# A nanobody against a bacterial DUF4279 domain-containing protein

The starting design was a 118-residue nanobody set against the strands and adjoining loops of a bacterial DUF4279 domain-containing protein. All structures and binding effects described here, however plausible, were computed rather than measured.

Target sequence: MGTVSETSVGLRFFGDDLNPDEITIKLGCEATIGVQKGGTWLTAKGATKIARTGSWRRHTPRLSPGDLDRQIELLLSQMSDDLGIWNDLTSRFQADIFTGLFLKDQNEGISLSPLTLVAIGSRGLKLDLDIYSSERE

Starting design: QVQLQESGGGLVQPGGSLRLSCAASGSDLSDYTVGWYRQVPGKERELVATISFRDRTKFADSARGRFTISRGNAKNTVYLQMNNLKPEDTAVYYCWSVLFGFGDFATWGQGTQVTVSS

Predicted starting complex, target first:
Amino acid sequence: MGTVSETSVGLRFFGDDLNPDEITIKLGCEATIGVQKGGTWLTAKGATKIARTGSWRRHTPRLSPGDLDRQIELLLSQMSDDLGIWNDLTSRFQADIFTGLFLKDQNEGISLSPLTLVAIGSRGLKLDLDIYSSERE
Amino acid sequence: QVQLQESGGGLVQPGGSLRLSCAASGSDLSDYTVGWYRQVPGKERELVATISFRDRTKFADSARGRFTISRGNAKNTVYLQMNNLKPEDTAVYYCWSVLFGFGDFATWGQGTQVTVSS
Repeated sequence: MGTVSETSVGLRFFGDDLNPDEITIKLGCEATIGVQKGGTWLTAKGATKIARTGSWRRHTPRLSPGDLDRQIELLLSQMSDDLGIWNDLTSRFQADIFTGLFLKDQNEGISLSPLTLVAIGSRGLKLDLDIYSSERE
Repeated sequence: QVQLQESGGGLVQPGGSLRLSCAASGSDLSDYTVGWYRQVPGKERELVATISFRDRTKFADSARGRFTISRGNAKNTVYLQMNNLKPEDTAVYYCWSVLFGFGDFATWGQGTQVTVSS
């Protein structure tokens, strides 16, 4: 009762000089999606787009019921725990833990433990929250 | 990076049914919008159906009332159920996916042939 029904979590890095391979090597973790500035991709409408900046993105599976602490711990456990590496990367690139919060009831909440907050902050990461109401679009 | 594999195509008589599968290797599709396009040789791909990361479905006019799209229990699979098939439904069917939070980057499958003939 009161806990957000579903949560999704990922990690994102962005920057014009970003090489996805550097992120992969330094963190020891493969991207879900990686592209350099100038790289191309296809859209769902079949159009080719050109990346205006580089990015490295890693996704972890959605949970039901929601649990950001668990998902963030899982995500970061797959990667280097060397804060020197993290601070080098996050000083050079924009970076966040991005989350989807999918509500089923009108009033649902979620908590982050002190350990999770320290893990995010010590790595120089922003926390980005996308909150979706119980009414679907 | 996610790889999609379509299956379930084949030869079927008019009025028949087929169920196409779109499966992701090693990934859960819950956070993906997934859709189906079809292509007749020499023509551009044509949208058939989508299921969003919030489970909203949309259909092309030609498919509405005959086709349904759903997620499998395995979470790495999306199905296109095609009923009352007609010869004009003959095409290569492709699935595609776009991950929530990652803009409009789409991954496409290799396609599966559907042939409707008497």

Numbering ran sequentially along each chain, without an antibody scheme. In the binder's CDR3, Phe100 lay on target Phe98, Gly100, Phe102 and Tyr132, while the binder's own Phe102 lay beside target Ile33 and Arg57. Binder residues 104 to 108 followed target Trp41 to Ala44. CDR1 met target His59 and Arg62, and CDR2 reached target Phe102 and Tyr132. Each variant was made from the parent sequence, meaning the best design up to that point.

1. L99E+F105M+A106I altered CDR3, where Leu99 had touched target His59, Phe105 target Ile33 and Trp41, and Ala106 target Leu42 and Thr43. The predicted effect was a far looser hold, and the parent sequence stayed. No reliable placement of the binder emerged, so the damage could not be traced to any one mutation.

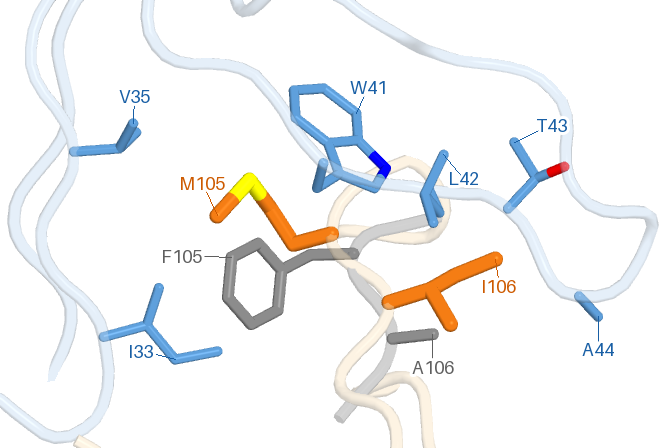
F105M and A106I near target Ile33, Trp41 and Thr43, with old side chains gray, new ones orange and target residues blue. Here and below, any dashes link polar atoms that lie close in one sampled model; some don't hold up in repeat predictions, and the text doesn't count them.

2. F53Y+R56D changed CDR2, where Phe53 had rested on target Phe102 and Tyr132, and Arg56 on target Arg136 and Glu137. There was reason to expect weaker binding, and the variant was dropped. Tyr53 and its neighbor Arg54 lost target Tyr132, while Asp56 found no lasting partner. The added hydroxyl may have fitted poorly against the aromatic patch, although its effect was not isolated.

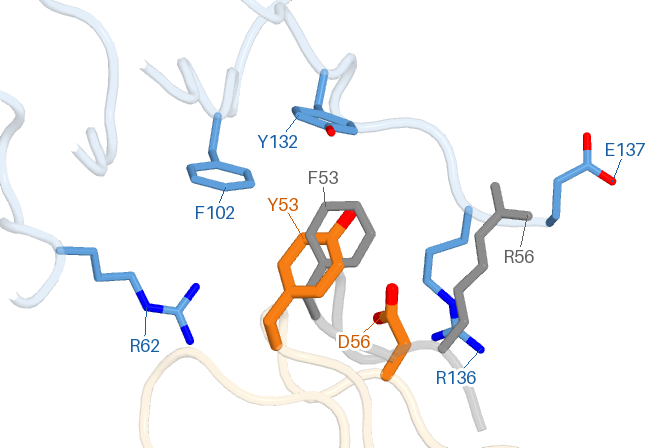
F53Y and R56D with target Phe102, Tyr132, Arg136 and Glu137.

3. D104F+F105L replaced two CDR3 residues that had touched target Trp41, with Asp104 also forming a salt bridge to target Lys49. Put simply, the variant was predicted to stick far less tightly, and it was discarded. Its bound position was uncertain. Removing both a charge pair and an aromatic contact plausibly loosened this end of the loop.

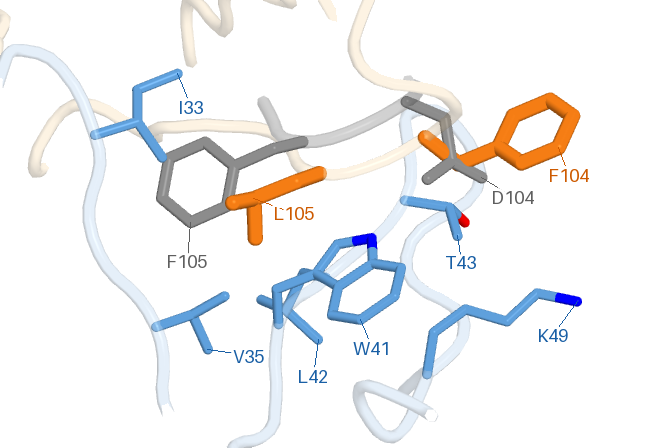
D104F and F105L with target Ile33, Trp41 and Lys49.

4. S27T+D28F+Y32S altered CDR1, where Ser27 had lacked a steady partner and Asp28 and Tyr32 had grazed target Pro61 and Thr32, respectively. The set was predicted to benefit binding and was carried forward. Thr27 hydrogen-bonded to target His59, and Phe28 covered target His59, Thr60 and Pro61. The newly buried surface probably outweighed hydrogen bonds lost elsewhere.

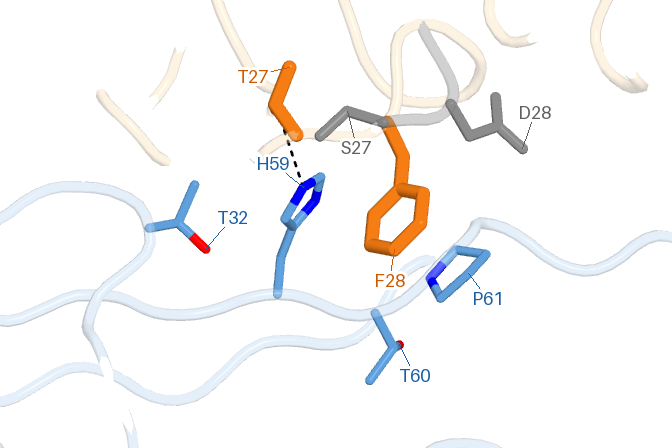
D28F and S27T with target His59, Thr60 and Pro61.

5. F100Y+F102N changed the CDR3 rings that had lain, respectively, on the target's aromatic patch and against its Ile33 and Arg57. With these mutations made, binding was expected to improve, and both entered the parent sequence. Tyr100 kept its packing and hydrogen-bonded to target Asp130, whereas Asn102 touched less and lost the backbone bond to target Arg57. These mixed contacts did not clearly explain the gain.

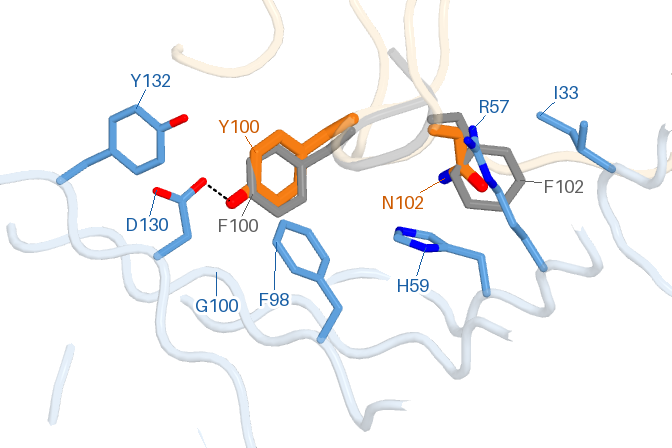
F100Y and F102N with target Ile33, Arg57, Phe98, Asp130 and Tyr132.

6. G26S+R56V replaced Gly26 in CDR1, which had brushed target Thr32, and Arg56, then paired with target Glu135. In this case predicted binding suffered, and neither mutation was kept. Neither new residue held a contact, and binder Phe28 lost its packing on target His59 to Pro61. Giving up a flexible glycine may have reshaped CDR1, though the salt bridge disappeared too.

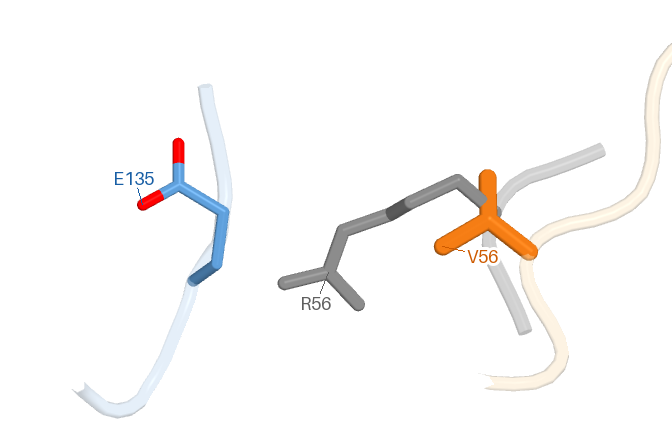
R56V with target Glu135.

7. L99P+N102F changed Leu99, which had touched target His59, and Asn102, which had touched target Ile33 and Arg57. The computed effect was a tighter hold, and this became the parent sequence. Pro99 kept the histidine contact, while the restored binder Phe102 spread over target Thr32, Ile33 and Arg57 to His59 and regained its backbone bond. Broader packing, a loop stiffened by proline, or both could have been responsible.

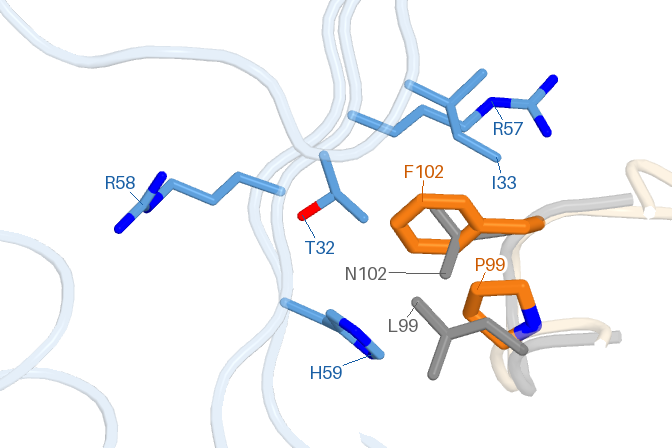
N102F and L99P with target Ile33, Arg57, Arg58 and His59.

8. F28L+Y100L put leucines in place of Phe28, on target His59 to Pro61, and Tyr100, on the aromatic patch and target Asp130. There were grounds to expect much weaker binding, so the parent sequence stood. Leu28 kept the same partners, but Leu100 reached only target Phe98 and Phe102, and binder Asp31 lost target His59. Leucine was probably too short to fill the site at position 100.

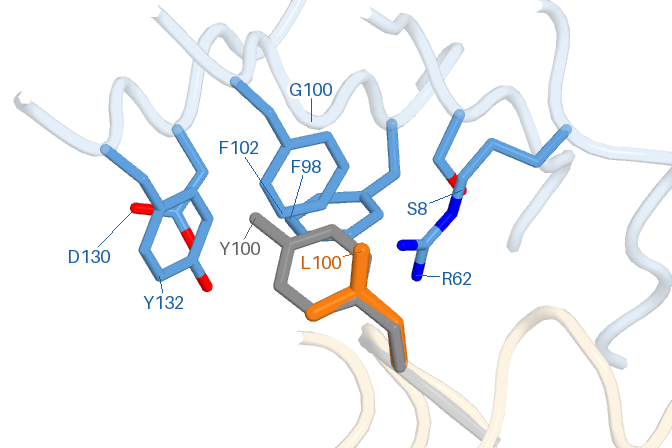
Y100L with target Phe98, Phe102, Asp130 and Tyr132.

9. S30G+F53E replaced Ser30 in CDR1, hydrogen-bonded to the backbone of target Arg62, and Phe53, seated on target Phe102 and Tyr132. In short, the modelled binder stuck less tightly and was set aside. Gly30 lost the hydrogen bond, and Glu53 lay against target Arg62 instead of the rings. A carboxylate presumably suited that aromatic surface poorly, though either mutation could have contributed.

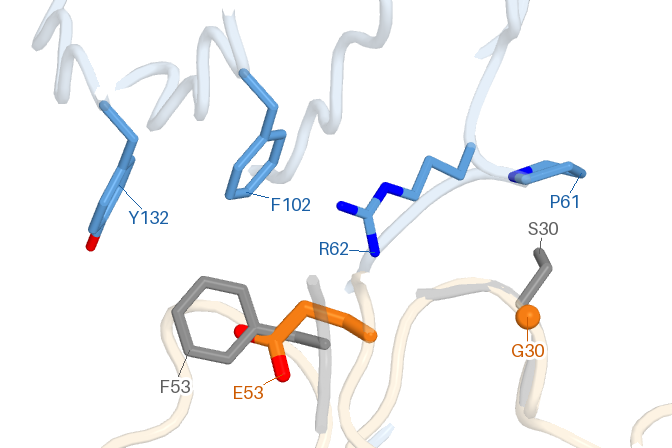
F53E and S30G with target Arg62, Phe102 and Tyr132.

10. S32R+F102S exchanged Ser32 in CDR1, which had skimmed target His59, and binder Phe102, which had packed broadly around target Ile33 and Arg57. Relative to the parent sequence, the pair was predicted to be severely detrimental and was dropped. No dependable complex emerged. Loss of the ring, or a bulky cation near the target's arginines, might have been the cause.

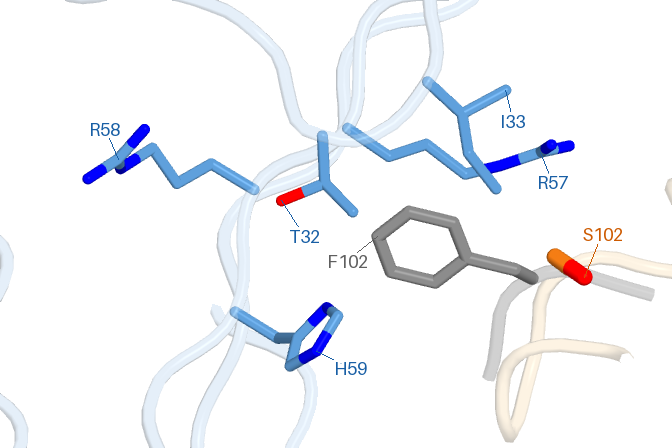
F102S with target Thr32, Ile33, Arg57 and His59.

11. F28Y+R56D changed Phe28, on target His59 to Pro61, and Arg56, by then only grazing target Glu135. With both made, binding was expected to be about the same, and the parent sequence was retained. Tyr28 preserved the ring's contacts, and Asp56 formed a salt bridge with target Arg136. Binder Arg54 also approached that arginine, so repulsion may have offset the attraction.

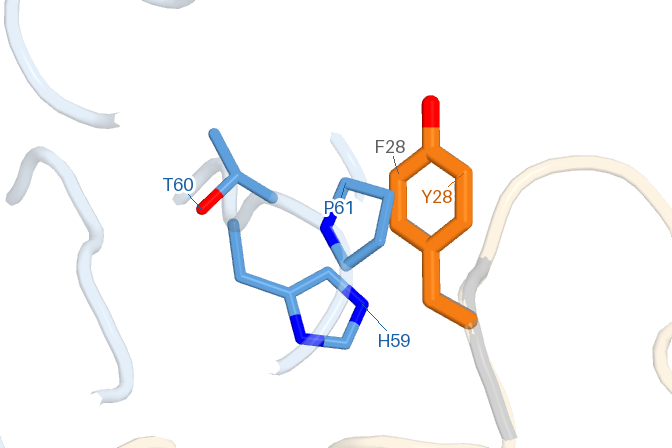
F28Y with target His59, Thr60 and Pro61.

12. R56D+Y100R replaced Arg56, at the edge of target Glu135, and Tyr100, on the aromatic patch and target Asp130. As for predicted binding, it was essentially unaffected, and the parent sequence stayed. Asp56 had no stable partner. Arg100 lay on target Phe98 and Tyr132, hydrogen-bonded to target Ser8 and formed a salt bridge with target Asp130. Its length and flat, charged tip apparently stood in for the ring.

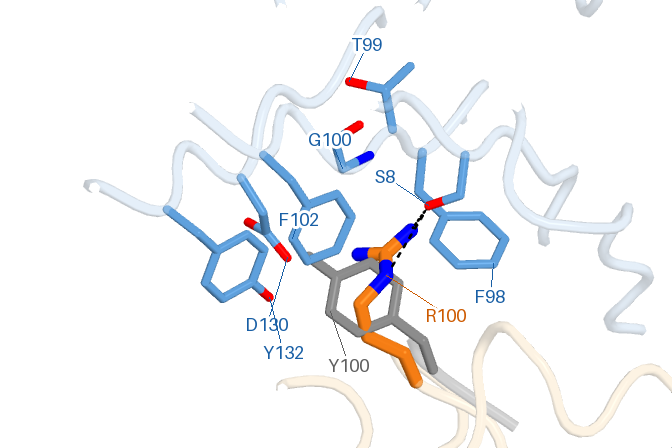
Y100R with target Ser8, Phe98, Asp130 and Tyr132.

13. S30Q+F105D changed Ser30, bonded to the backbone of target Arg62, and Phe105, nestled among target Ile33, Val35, Trp41 and Arg57. The modelled effect was a looser hold, and the variant was discarded. Gln30 lost the hydrogen bond. Asp105 gained salt bridges to target Lys49 and Arg57 but left the isoleucine and valine, and binder Asp104 lost target Trp41. The new charge pairs seemingly could not repay these losses.

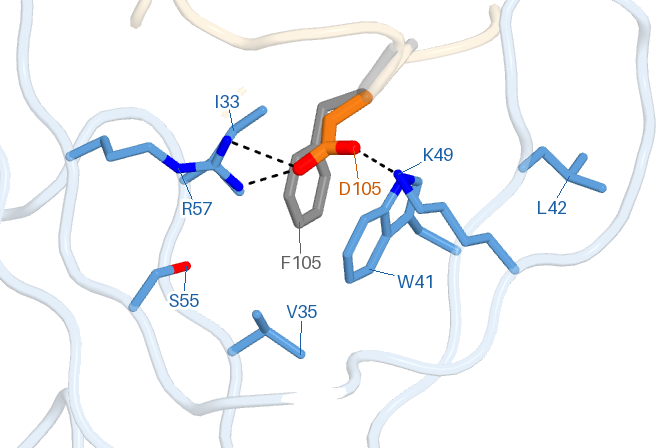
F105D with target Ile33, Val35, Trp41, Lys49 and Arg57.

14. F28Y+S30R+D55V altered Phe28, on target His59 to Pro61, Ser30, bonded to target Arg62, and Asp55 in CDR2, near the like charge of target Glu6. There was reason to expect weaker binding, and none was kept. Tyr28 held its contacts, Val55 made none that lasted, and Arg30 only brushed target Arg62. Trading the serine's hydrogen bond for a positive charge beside an arginine was a plausible cost.

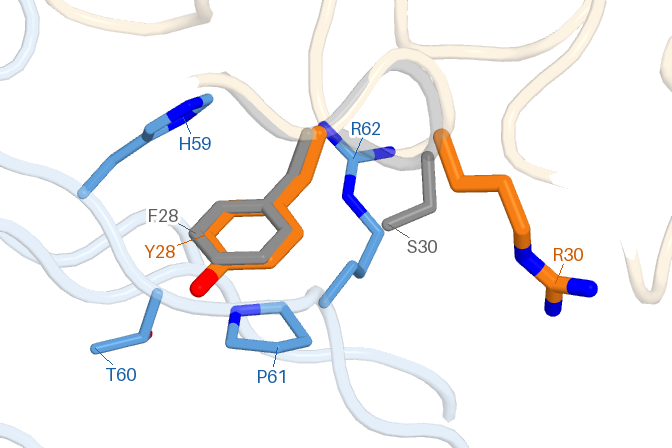
F28Y and S30R with target His59, Pro61 and Arg62.

15. F53Y+A106K replaced Phe53, on target Phe102 and Tyr132, and Ala106, which had paired backbones with target Leu42 and touched target Thr43. Put simply, this binder was predicted to stick less tightly, and it was not adopted. Tyr53 again lost target Tyr132, while Lys106 gave up the backbone pairing and touched target Ala44 instead. Both sites may have lacked room for a larger side chain.

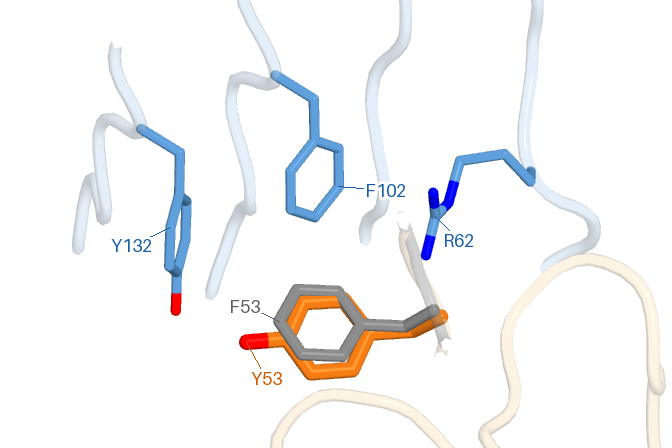
F53Y with target Arg62, Phe102 and Tyr132.

16. S52T+Y100F changed Ser52 in CDR2, which had no regular target contact, and Tyr100, which had covered the aromatic patch and hydrogen-bonded to target Asp130. The pair was computed to be roughly neutral, and the parent sequence remained. Thr52 stayed unengaged, and binder Phe100 kept all the packing without the hydrogen bond. This suggested that the ring mattered more than its hydroxyl.

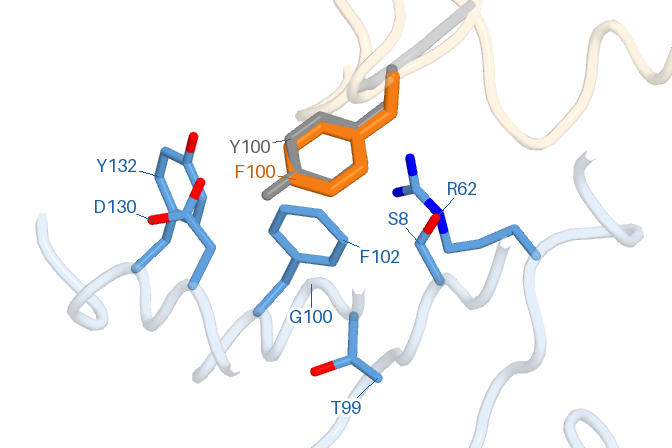
Y100F with target Ser8, Phe102, Asp130 and Tyr132.

The best design overall was variant 7, which carried S27T+D28F+Y32S+L99P+F100Y and was predicted to bind far better than the starting design.

Final design: QVQLQESGGGLVQPGGSLRLSCAASGTFLSDSTVGWYRQVPGKERELVATISFRDRTKFADSARGRFTISRGNAKNTVYLQMNNLKPEDTAVYYCWSVPYGFGDFATWGQGTQVTVSS

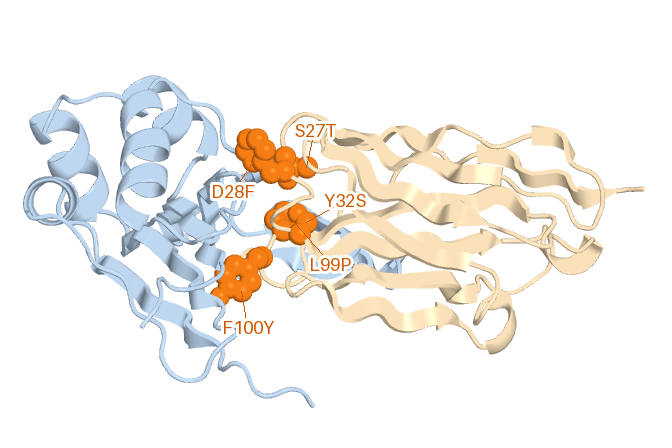
The final complex, with the target pale blue, the binder pale orange and side chains differing from the start as orange spheres.

The predictions favored a binder that covered this target with broad side chains. Binder position 100 suited a residue able to span target Ser8, Phe98, Asp130 and Tyr132: tyrosine, phenylalanine or arginine. Position 28 accepted phenylalanine or tyrosine over target His59 to Pro61, accompanied by Thr27 and Pro99. Phenylalanine was favored at binder positions 53, 102 and 105, although Asn102 appeared in one improved variant. Binder Ser30, Asp31 and Asp104 and the backbone of Ala106 supplied polar contacts, while a salt bridge from position 56 brought no evident gain.

Because mutations always came in groups, the cautions remained inferences. The predictions disfavored variants that put leucine at binder position 100, serine at 102, or tyrosine or glutamate at 53, and those that enlarged Ala106 or replaced Ser30, Asp104 or Phe105, even where new salt bridges formed.